Client: My target is a PemK/MazF family toxin from a type II toxin-antitoxin system of Runella. What chemical problem does the site pose for a nanobody?

Consultant: Its strands and loops mix aromatic rings, prolines and aliphatic groups with charged and polar side chains. A binder must cover the greasy parts without stranding polar groups that give up their water. All structures and binding changes here are computed, reflecting a structure prediction model's assessment of each variant's interface rather than any measurement.

Client: The target sequence is: MKVNQRDVVFVHFHLPNGQFKPHPAVVISTNDLYEAEGIYYAVMLSTKQHNPDFMVTLVPNDFNYPTDTTSYAKCQLIIQLNDYDIIKRFGSIKAESLKLIIDKINEVVFGQG

The starting nanobody is: QVQLQESGGGLVQAGGSLRLSCTTSGLKYPIIISSWFRQAPGEEREFVGAITEENGHTDYADSVKGRFTISRDNAKNTFYLQMNSLKTEDTAVYYCAAWSLVGEFSLKATLYWGQGTQVTVSS

Folding the sequences together gives this model.
């Protein structure tokens, strides 16, 4: 399934016992990367705030589709996906919400050098 | 009440075929993954294969690739496991399982299990 930057998706999450579990994620990579290489990068979402310094809170107003759940983007958990890893698309987050995620990734993953 | 009901199990000769069915009922929200597992006596339950509802992708355990095929018929609320070239090592209780959303726009899913059906492959 082809998806776009800012899309909220379920993805196959591989468990140690060989099973798959659906897990929510937000696509952060550009559409141009997908067109060139056939891959996505995404951050995992959680309903629990375990490590607040590494997370961006997404309240229902951050989504362009109805939801009543607050979620936390785990900016320390960036995953590579292809079309086959995408189980389902729900909709997308707003552009300003993506910017907060990208800024958090720059802060906590890459730093200023 | 969510129910998954397997059928089509039984006794078959090695090299033979069986087709298992899993009929689903009572689900309020869509299935996103339909899957088959099996458990031989004294062993842990192992993954056999799955089909993703939205795009039809299938995935199989290495031990069954090329011999087993998962398909679905959404009009009948049923998905299938076609088992070909059966081996005595395929003898197990087979369970269907389904991941279903917990709400229309929920970021969570729940795994439901069937009761199991015995498949016995004789030499």
């Amino acid at each position: 399934m082809k998806v776009n930057q800012r899309d909220v998706v379920f993805v196959h999450f591989h468990l140690p016992n060989g099973q798959f579990k659906p897990h929510p994620a937000v696509v952060i990579s550009t559409n141009d990367l997908y067109e060139a290489e056939g891959i996505y990068y995404a951050v995992m979402l959680s309903t629990k705030q375990h490590n607040p310094d590494f997370m961006v809170t997404l309240v229902p107003n951050d989504f362009n589709y109805p939801t009543d759940t607050t979620s936390y983007a785990k900016c320390q958990l960036i995953i590579q996906l292809n079309d086959y890893d995408i189980i389902k698309r729900f909709g997308s987050i707003k552009a300003e919400s993506l910017k907060l995620i990208i800024d958090k990734i720059n802060e906590v993953v890459f730093g200023q050098g | 009440q969510v129910q998954l009901q397997e059928s089509g199990g039984g006794l078959v000769q090695a090299g033979g075929s069986l087709r298992l069915s899993c009929t689903t009922s009572g689900l309020k929200y869509p299935i996103i993954i339909s899957s088959w597992f099996r458990q031989a006596p004294g062993e842990e339950r192992e993954f056999v294969g799955a089909i993703t509802e939205e795009n039809g992708h299938t995935d199989y355990a290495d031990s069954v690739k090329g011999r087993f095929t998962i398909s679905r018929d959404n009009a009948k609320n049923t998905f299938y496991l076609q088992m070909n070239s059966l081996k005595t090592e395929d003898t197990a209780v087979y369970y269907c399982a389904a991941w279903s959303l917990v709400g229309e726009f929920s970021l969570k899913a729940t795994l439901y299990w069937g009761q199991g059906t015995q498949v016995t492959v004789s030499s």

With each chain numbered sequentially, rather than by an antibody scheme, what touches what?

Consultant: The binder's CDR1 sets Ile32 and Ile33 against the target's Phe10, Pro22 and Ile87. CDR2 reaches target His12, Phe20, Tyr84 and Lys88, while CDR3 stretches from target Lys21 across Phe90 to the loop around Tyr65. Framework Phe37 and Phe47 meet the target's Gln19 and Phe20. This design is the first incumbent, the best so far, which each trial modifies and is compared with.

Client: What does Leu101Tyr/Phe105Trp in CDR3 do?

Consultant: It is predicted to diminish binding and is not kept. Tyr101 retains leucine's contacts with target Phe10 and Lys88 but loses Phe90, while Trp105 meets the same Tyr65 and Pro66 as before. The binder's Glu54 also loses its salt bridge to target Lys88. The larger rings may unsettle their neighbours.

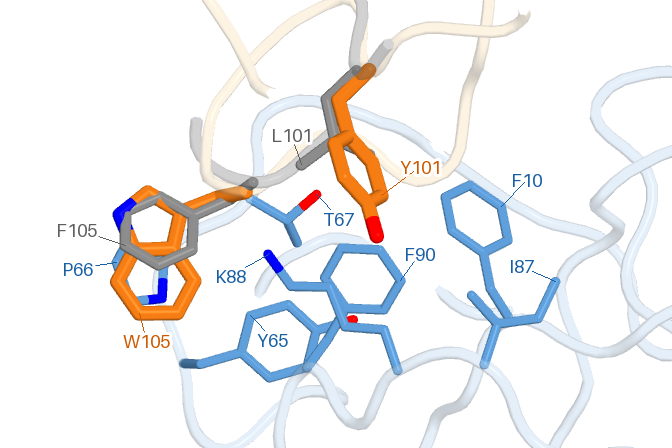
Leu101Tyr/Phe105Trp near target Phe10, Tyr65, Pro66, Lys88 and Phe90, with old side chains gray, new ones orange and target residues blue. Only one of the repeated predictions is pictured each time, with dashes for its possible hydrogen bonds; a bond that most other predictions lack is treated as absent in the text.

Client: And Asp59Lys/Lys108Leu, in CDR2 and CDR3?

Consultant: The pair is predicted to be tolerated, with little change, so the incumbent stays. Lys59 still touches target Phe20 and adds a hydrogen bond to His14. Leu108 settles against target Thr47, where lysine only grazed Phe10. Binder Thr52 loses its hydrogen bond to target His12, perhaps offsetting these gains.

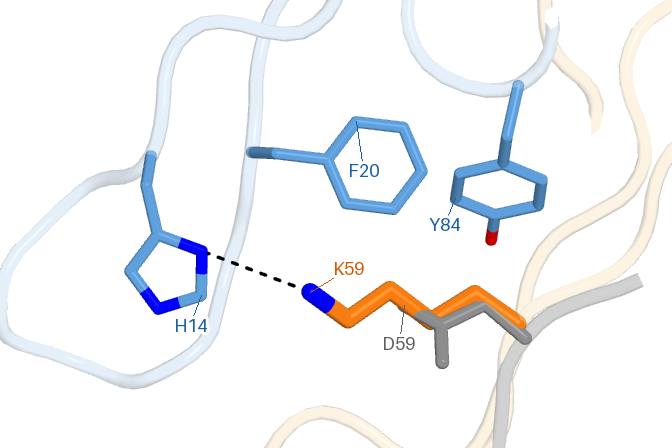
Asp59Lys beside target His14, Phe20 and Tyr84.

Client: What about Leu107Arg/Lys108Glu in CDR3?

Consultant: The modelled interface improves, and this becomes the incumbent. Leu107 lay against target Val8, Pro24 and Phe90. Arginine keeps the latter two, adds Phe63, and hydrogen-bonds to Tyr65, Thr67, Thr69 and Ser71, as well as the Thr69 backbone. Its hydrocarbon stem and guanidinium tip seem suited to a greasy pocket lined with hydroxyls. Binder Ala109 also gains target Phe10. Glu108 only brushes target Phe10 and Thr47, though its contribution cannot be separated.

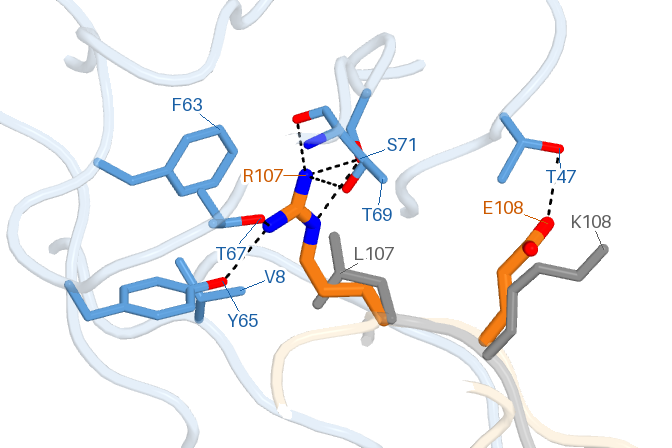
Leu107Arg/Lys108Glu among target Thr47, Phe63, Tyr65, Thr67, Thr69 and Ser71.

Client: How does Phe105Trp/Arg107Phe compare with that?

Consultant: It is predicted to bind worse, so Arg107 stays. Trp105 extends from target Pro66 to Tyr65 and Phe90, and Phe107 fills the pocket broadly, adding Val8 and Leu45. But arginine's hydrogen bonds vanish, as do the contacts of binder Asp59 with target Phe20 and Ala109 with Phe10. Extra nonpolar contact apparently fails to compensate.

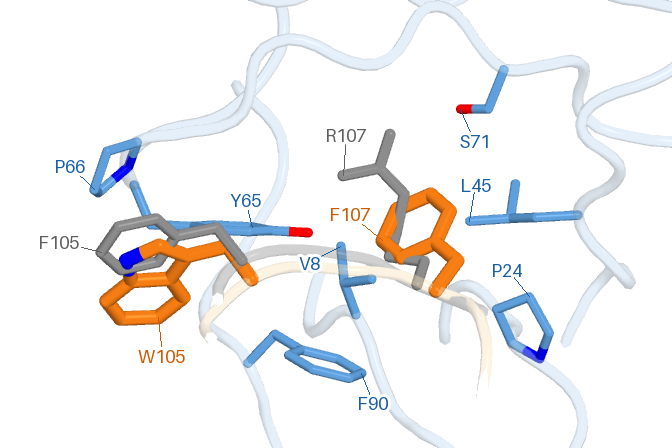
Phe105Trp/Arg107Phe with target Val8, Pro24, Leu45, Tyr65, Pro66 and Phe90.

Client: Take Thr52Ser/Trp99Asp, in CDR2 and CDR3.

Consultant: This is predicted to be severely damaging and is discarded. Thr52 hydrogen-bonded to target His12 and touched Ile87, while Trp99 covered Lys21 and Pro22. The variant cannot be placed reliably, so its contacts are unknown. Trading a broad ring for a small charged group plausibly uncovers the proline, and serine also sheds a methyl group.

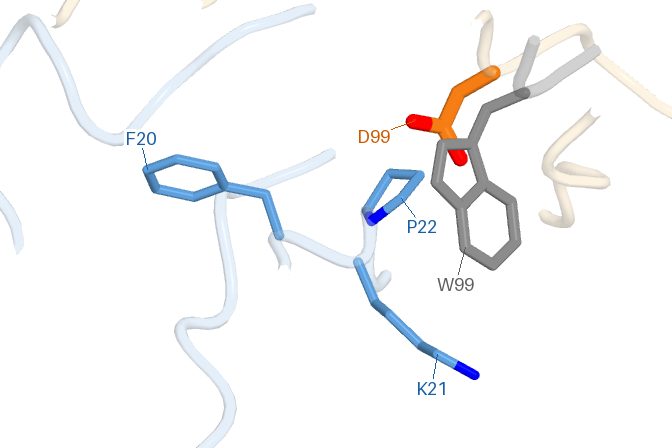
Trp99Asp beside target Phe20, Lys21 and Pro22.

Client: What happens with Phe105Leu/Ser106Phe?

Consultant: The modelled interface deteriorates sharply, leaving no dependable arrangement, and the incumbent stands. Phe105 rested on target Pro66, and Ser106 just skimmed Phe90. Leucine lacks a flat face for the proline, while a bulky ring at 106 might displace the CDR3 loop that carries Arg107.

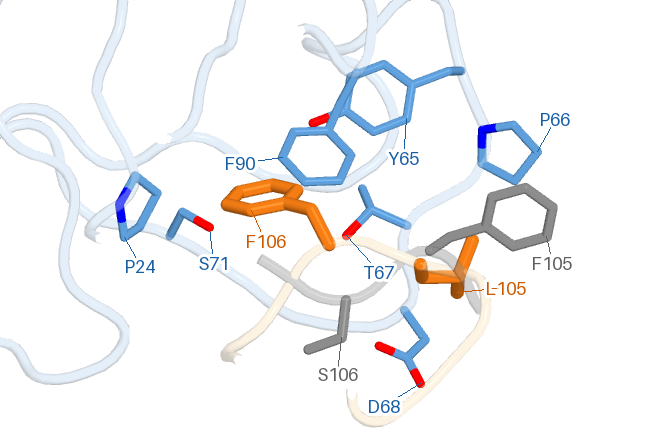
Phe105Leu/Ser106Phe near target Tyr65, Pro66, Thr67 and Phe90.

Client: And Ile32Leu/Leu101Phe, in CDR1 and CDR3?

Consultant: Predicted binding falls steeply, with no trustworthy complex, so neither is retained. Both original residues touched target Phe10, with Ile32 also reaching Pro22 and Leu101 reaching Lys88 and Phe90. As both replacements remain hydrophobic, shape is the likelier problem.

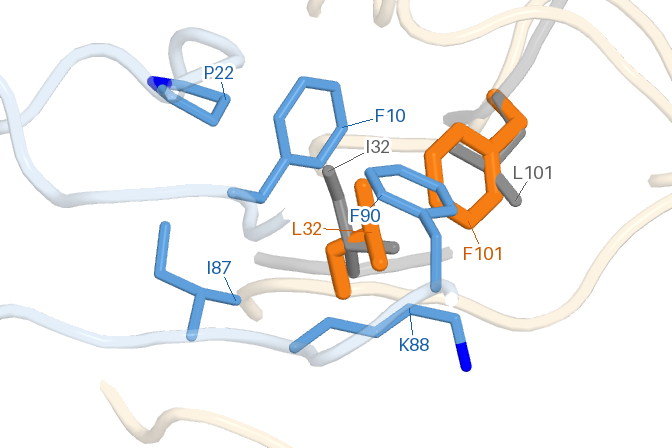
Ile32Leu/Leu101Phe around target Phe10, Pro22, Lys88 and Phe90.

Client: How does Leu101Met/Glu108Pro fare?

Consultant: It is predicted to bind far worse and is set aside, its position on the target uncertain. Methionine is more flexible than the leucine bridging target Phe10 and Phe90. Glu108 had little contact to lose, but proline restricts the backbone right beside binder Arg107. Either could be responsible.

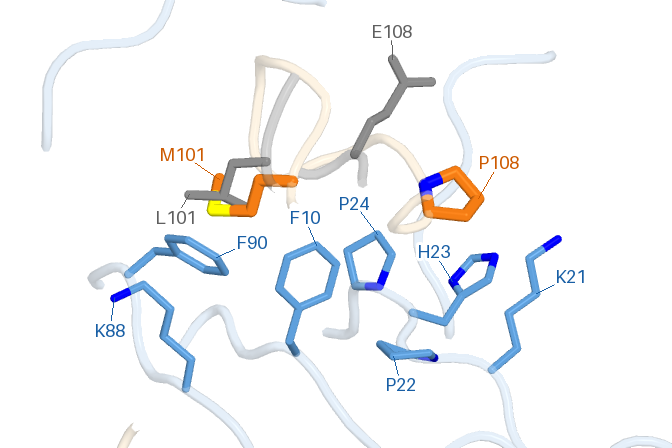
Leu101Met/Glu108Pro with target Phe10, Pro22, Pro24, Lys88 and Phe90.

Client: What about Ile32Met/Ile33Leu, both in CDR1?

Consultant: The pair is predicted to diminish binding greatly and is dropped. Met32 keeps target Phe10 but trades Pro22 for Lys88. Leu33 keeps Pro22 and Ile87 and adds His12. Binder Arg107 loses a hydrogen bond to target Thr69. These modest shifts do not account for so large a decline.

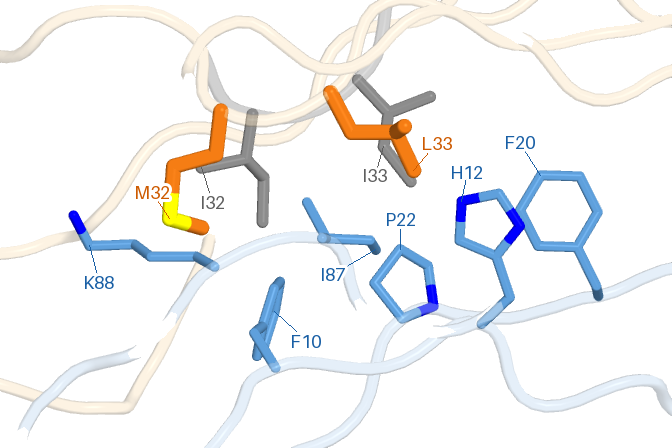
Ile32Met/Ile33Leu against target Phe10, His12, Pro22, Ile87 and Lys88.

Client: Consider Trp99Leu/Arg107Met.

Consultant: The modelled interface deteriorates badly, and the incumbent remains. No reliable geometry emerges, but leucine offers less surface than tryptophan to target Lys21 and Pro22. Methionine mimics arginine's stem while lacking the donors for the target's hydroxyls.

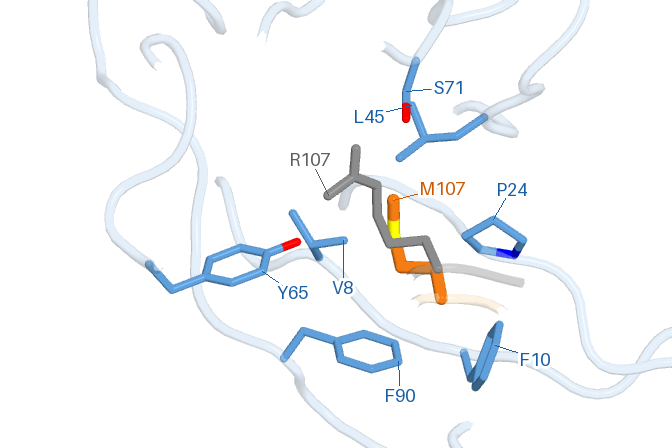
Arg107Met among target Pro24, Tyr65, Ser71 and Phe90.

Client: What does Ile33Gln/Arg107Leu give?

Consultant: A heavy loss in predicted binding, without a credible complex, so it is rejected. Glutamine brings a polar amide where isoleucine met target Pro22 and Ile87, and leucine gives up arginine's hydrogen bonds. The starting design had a defined interface with Leu107, which casts suspicion on Gln33 without isolating it.

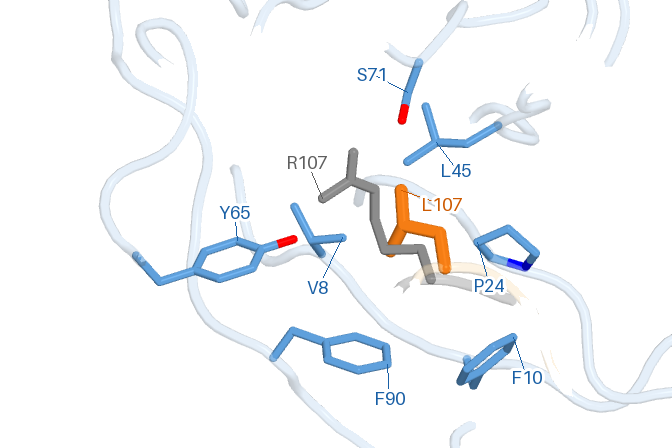
Arg107Leu beside target Val8, Pro24, Tyr65 and Phe90.

Client: And Ile32Asn/Arg107Val?

Consultant: This is predicted to be highly damaging, leaving the placement unresolved and the incumbent unchanged. Asparagine is a poor chemical match for target Phe10 and Pro22. Valine is probably too short to fill arginine's pocket and cannot donate side-chain hydrogen bonds.

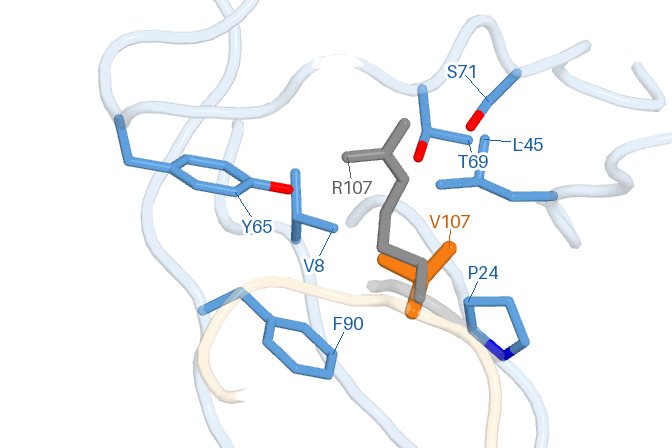
Arg107Val near target Pro24, Tyr65, Thr69, Ser71 and Phe90.

Client: How about Ile33Thr/Ser106Ile?

Consultant: The variant is predicted to bind much worse, with no settled orientation, and is not adopted. Threonine keeps isoleucine's branching but offers less hydrocarbon to target Pro22 and Ile87. Isoleucine at 106 adds bulk near target Phe90, where there may be little room.

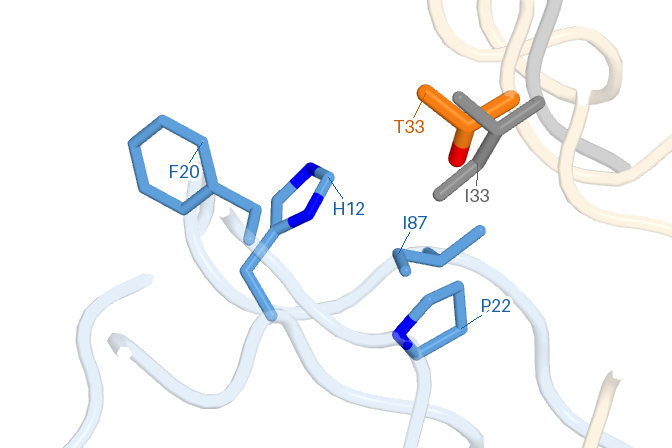
Ile33Thr with target His12, Phe20, Pro22 and Ile87.

Client: What comes of Phe105Asn/Arg107Tyr?

Consultant: The modelled interface deteriorates drastically, so the incumbent holds. The new contacts cannot be read with confidence. Asparagine removes the ring lying on target Pro66, and tyrosine's hydroxyl, on a rigid ring, is unlikely to reproduce arginine's spread of hydrogen bonds.

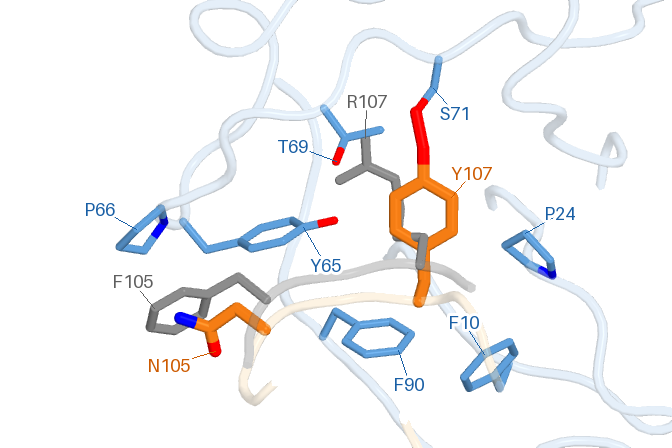
Phe105Asn/Arg107Tyr near target Tyr65, Pro66, Thr69, Ser71 and Phe90.

Client: And Ile33Ser/Arg107Lys?

Consultant: It is predicted to diminish binding severely, yields no convincing complex, and is discarded. Serine removes most of the side chain facing target Pro22 and Ile87. Lysine keeps arginine's charge but lacks its flat fan of donors. With both changed, whether lysine alone would serve remains open.

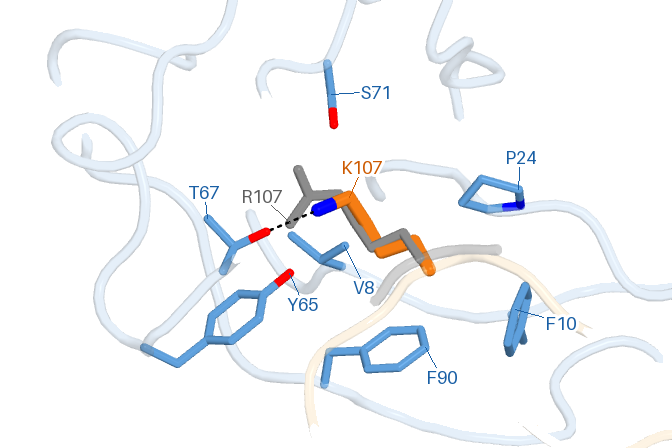
Arg107Lys among target Pro24, Tyr65, Thr67, Ser71 and Phe90.

Client: What does Ile32Val/Thr52Met do?

Consultant: It is predicted to boost binding and becomes the incumbent. Val32 keeps target Phe10 and exchanges Pro22 for Ile87. Met52 gives up threonine's hydrogen bond to target His12 and instead lies against that residue, still touching Ile87. Binder Glu54 gains a hydrogen bond to the target's Arg89 backbone, and the backbone of binder Phe105 gains one to target Thr67. A smaller side chain paired with a longer, flexible one may let the nanobody seat more snugly.

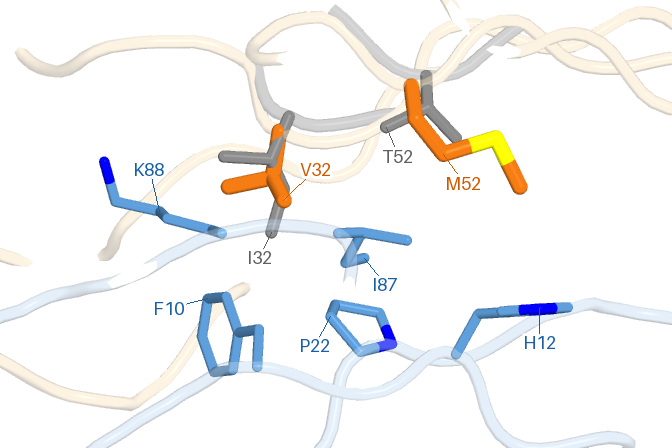
Ile32Val/Thr52Met against target Phe10, His12, Pro22 and Ile87.

Client: And Thr58Met/Asp59Pro in CDR2?

Consultant: This is predicted to be advantageous, and both substitutions carry forward. Position 58 has no consistent target contact before or after. Pro59 meets target Phe20 as aspartate did, but with a nonpolar ring, and binder Ile33 and Met52 now reach Phe20 too. A fuller hydrophobic enclosure is a plausible explanation, although an indirect effect of Met58 cannot be excluded.

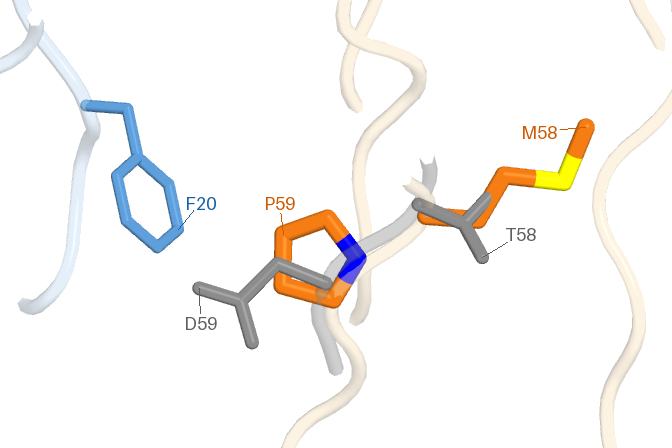
Thr58Met/Asp59Pro near target Phe20.

Client: Which design is best overall?

Consultant: The one carrying Ile32Val/Thr52Met/Thr58Met/Asp59Pro/Leu107Arg/Lys108Glu. It is predicted to bind far better than the start, with a confidently modelled interface.

Its sequence is: QVQLQESGGGLVQAGGSLRLSCTTSGLKYPIVISSWFRQAPGEEREFVGAIMEENGHMPYADSVKGRFTISRDNAKNTFYLQMNSLKTEDTAVYYCAAWSLVGEFSREATLYWGQGTQVTVSS

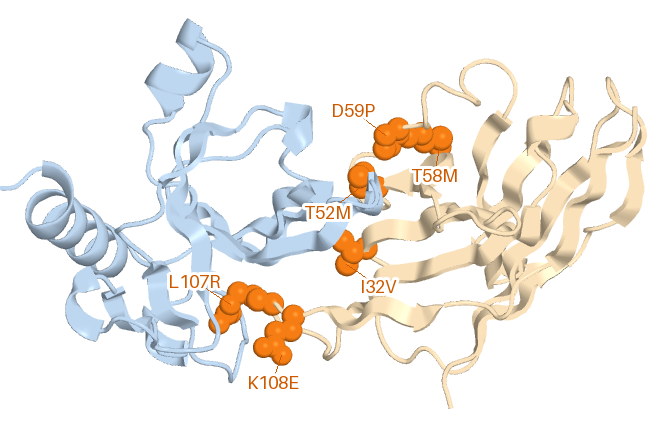
The whole final complex, with the target pale blue, the binder pale orange and side chains that differ from the start as orange spheres.

Client: So what does this target want from a binder?

Consultant: The predictions favor closely fitted hydrophobic coverage joined to well-placed hydrogen bonds. At binder position 107 they favor arginine, its stem against target Pro24, Phe63 and Phe90 and its tip among Tyr65, Thr67, Thr69 and Ser71. Branched aliphatic residues at 32, 33 and 101 cover the target's Phe10, Pro22, Ile87 and Phe90, while binder Ile33, Phe47, Met52 and Pro59 surround target Phe20. Aromatic Trp99 and Phe105 lie against the target's Pro22 and Pro66, respectively. Binder Glu54 supplies a salt bridge to target Lys88, and Asn55 a hydrogen bond to the target's Ile86 backbone.

The predictions disfavor variants with polar residues at 32 or 33, smaller side chains at 99, replacements for Leu101, Phe105 or Arg107, bulk at 106, or proline at 108. Because every substitution came with a partner, these are warnings from combinations rather than verdicts on single residues. Even hydrophobic swaps can lower predicted binding sharply, so shape appears to matter here as much as chemistry.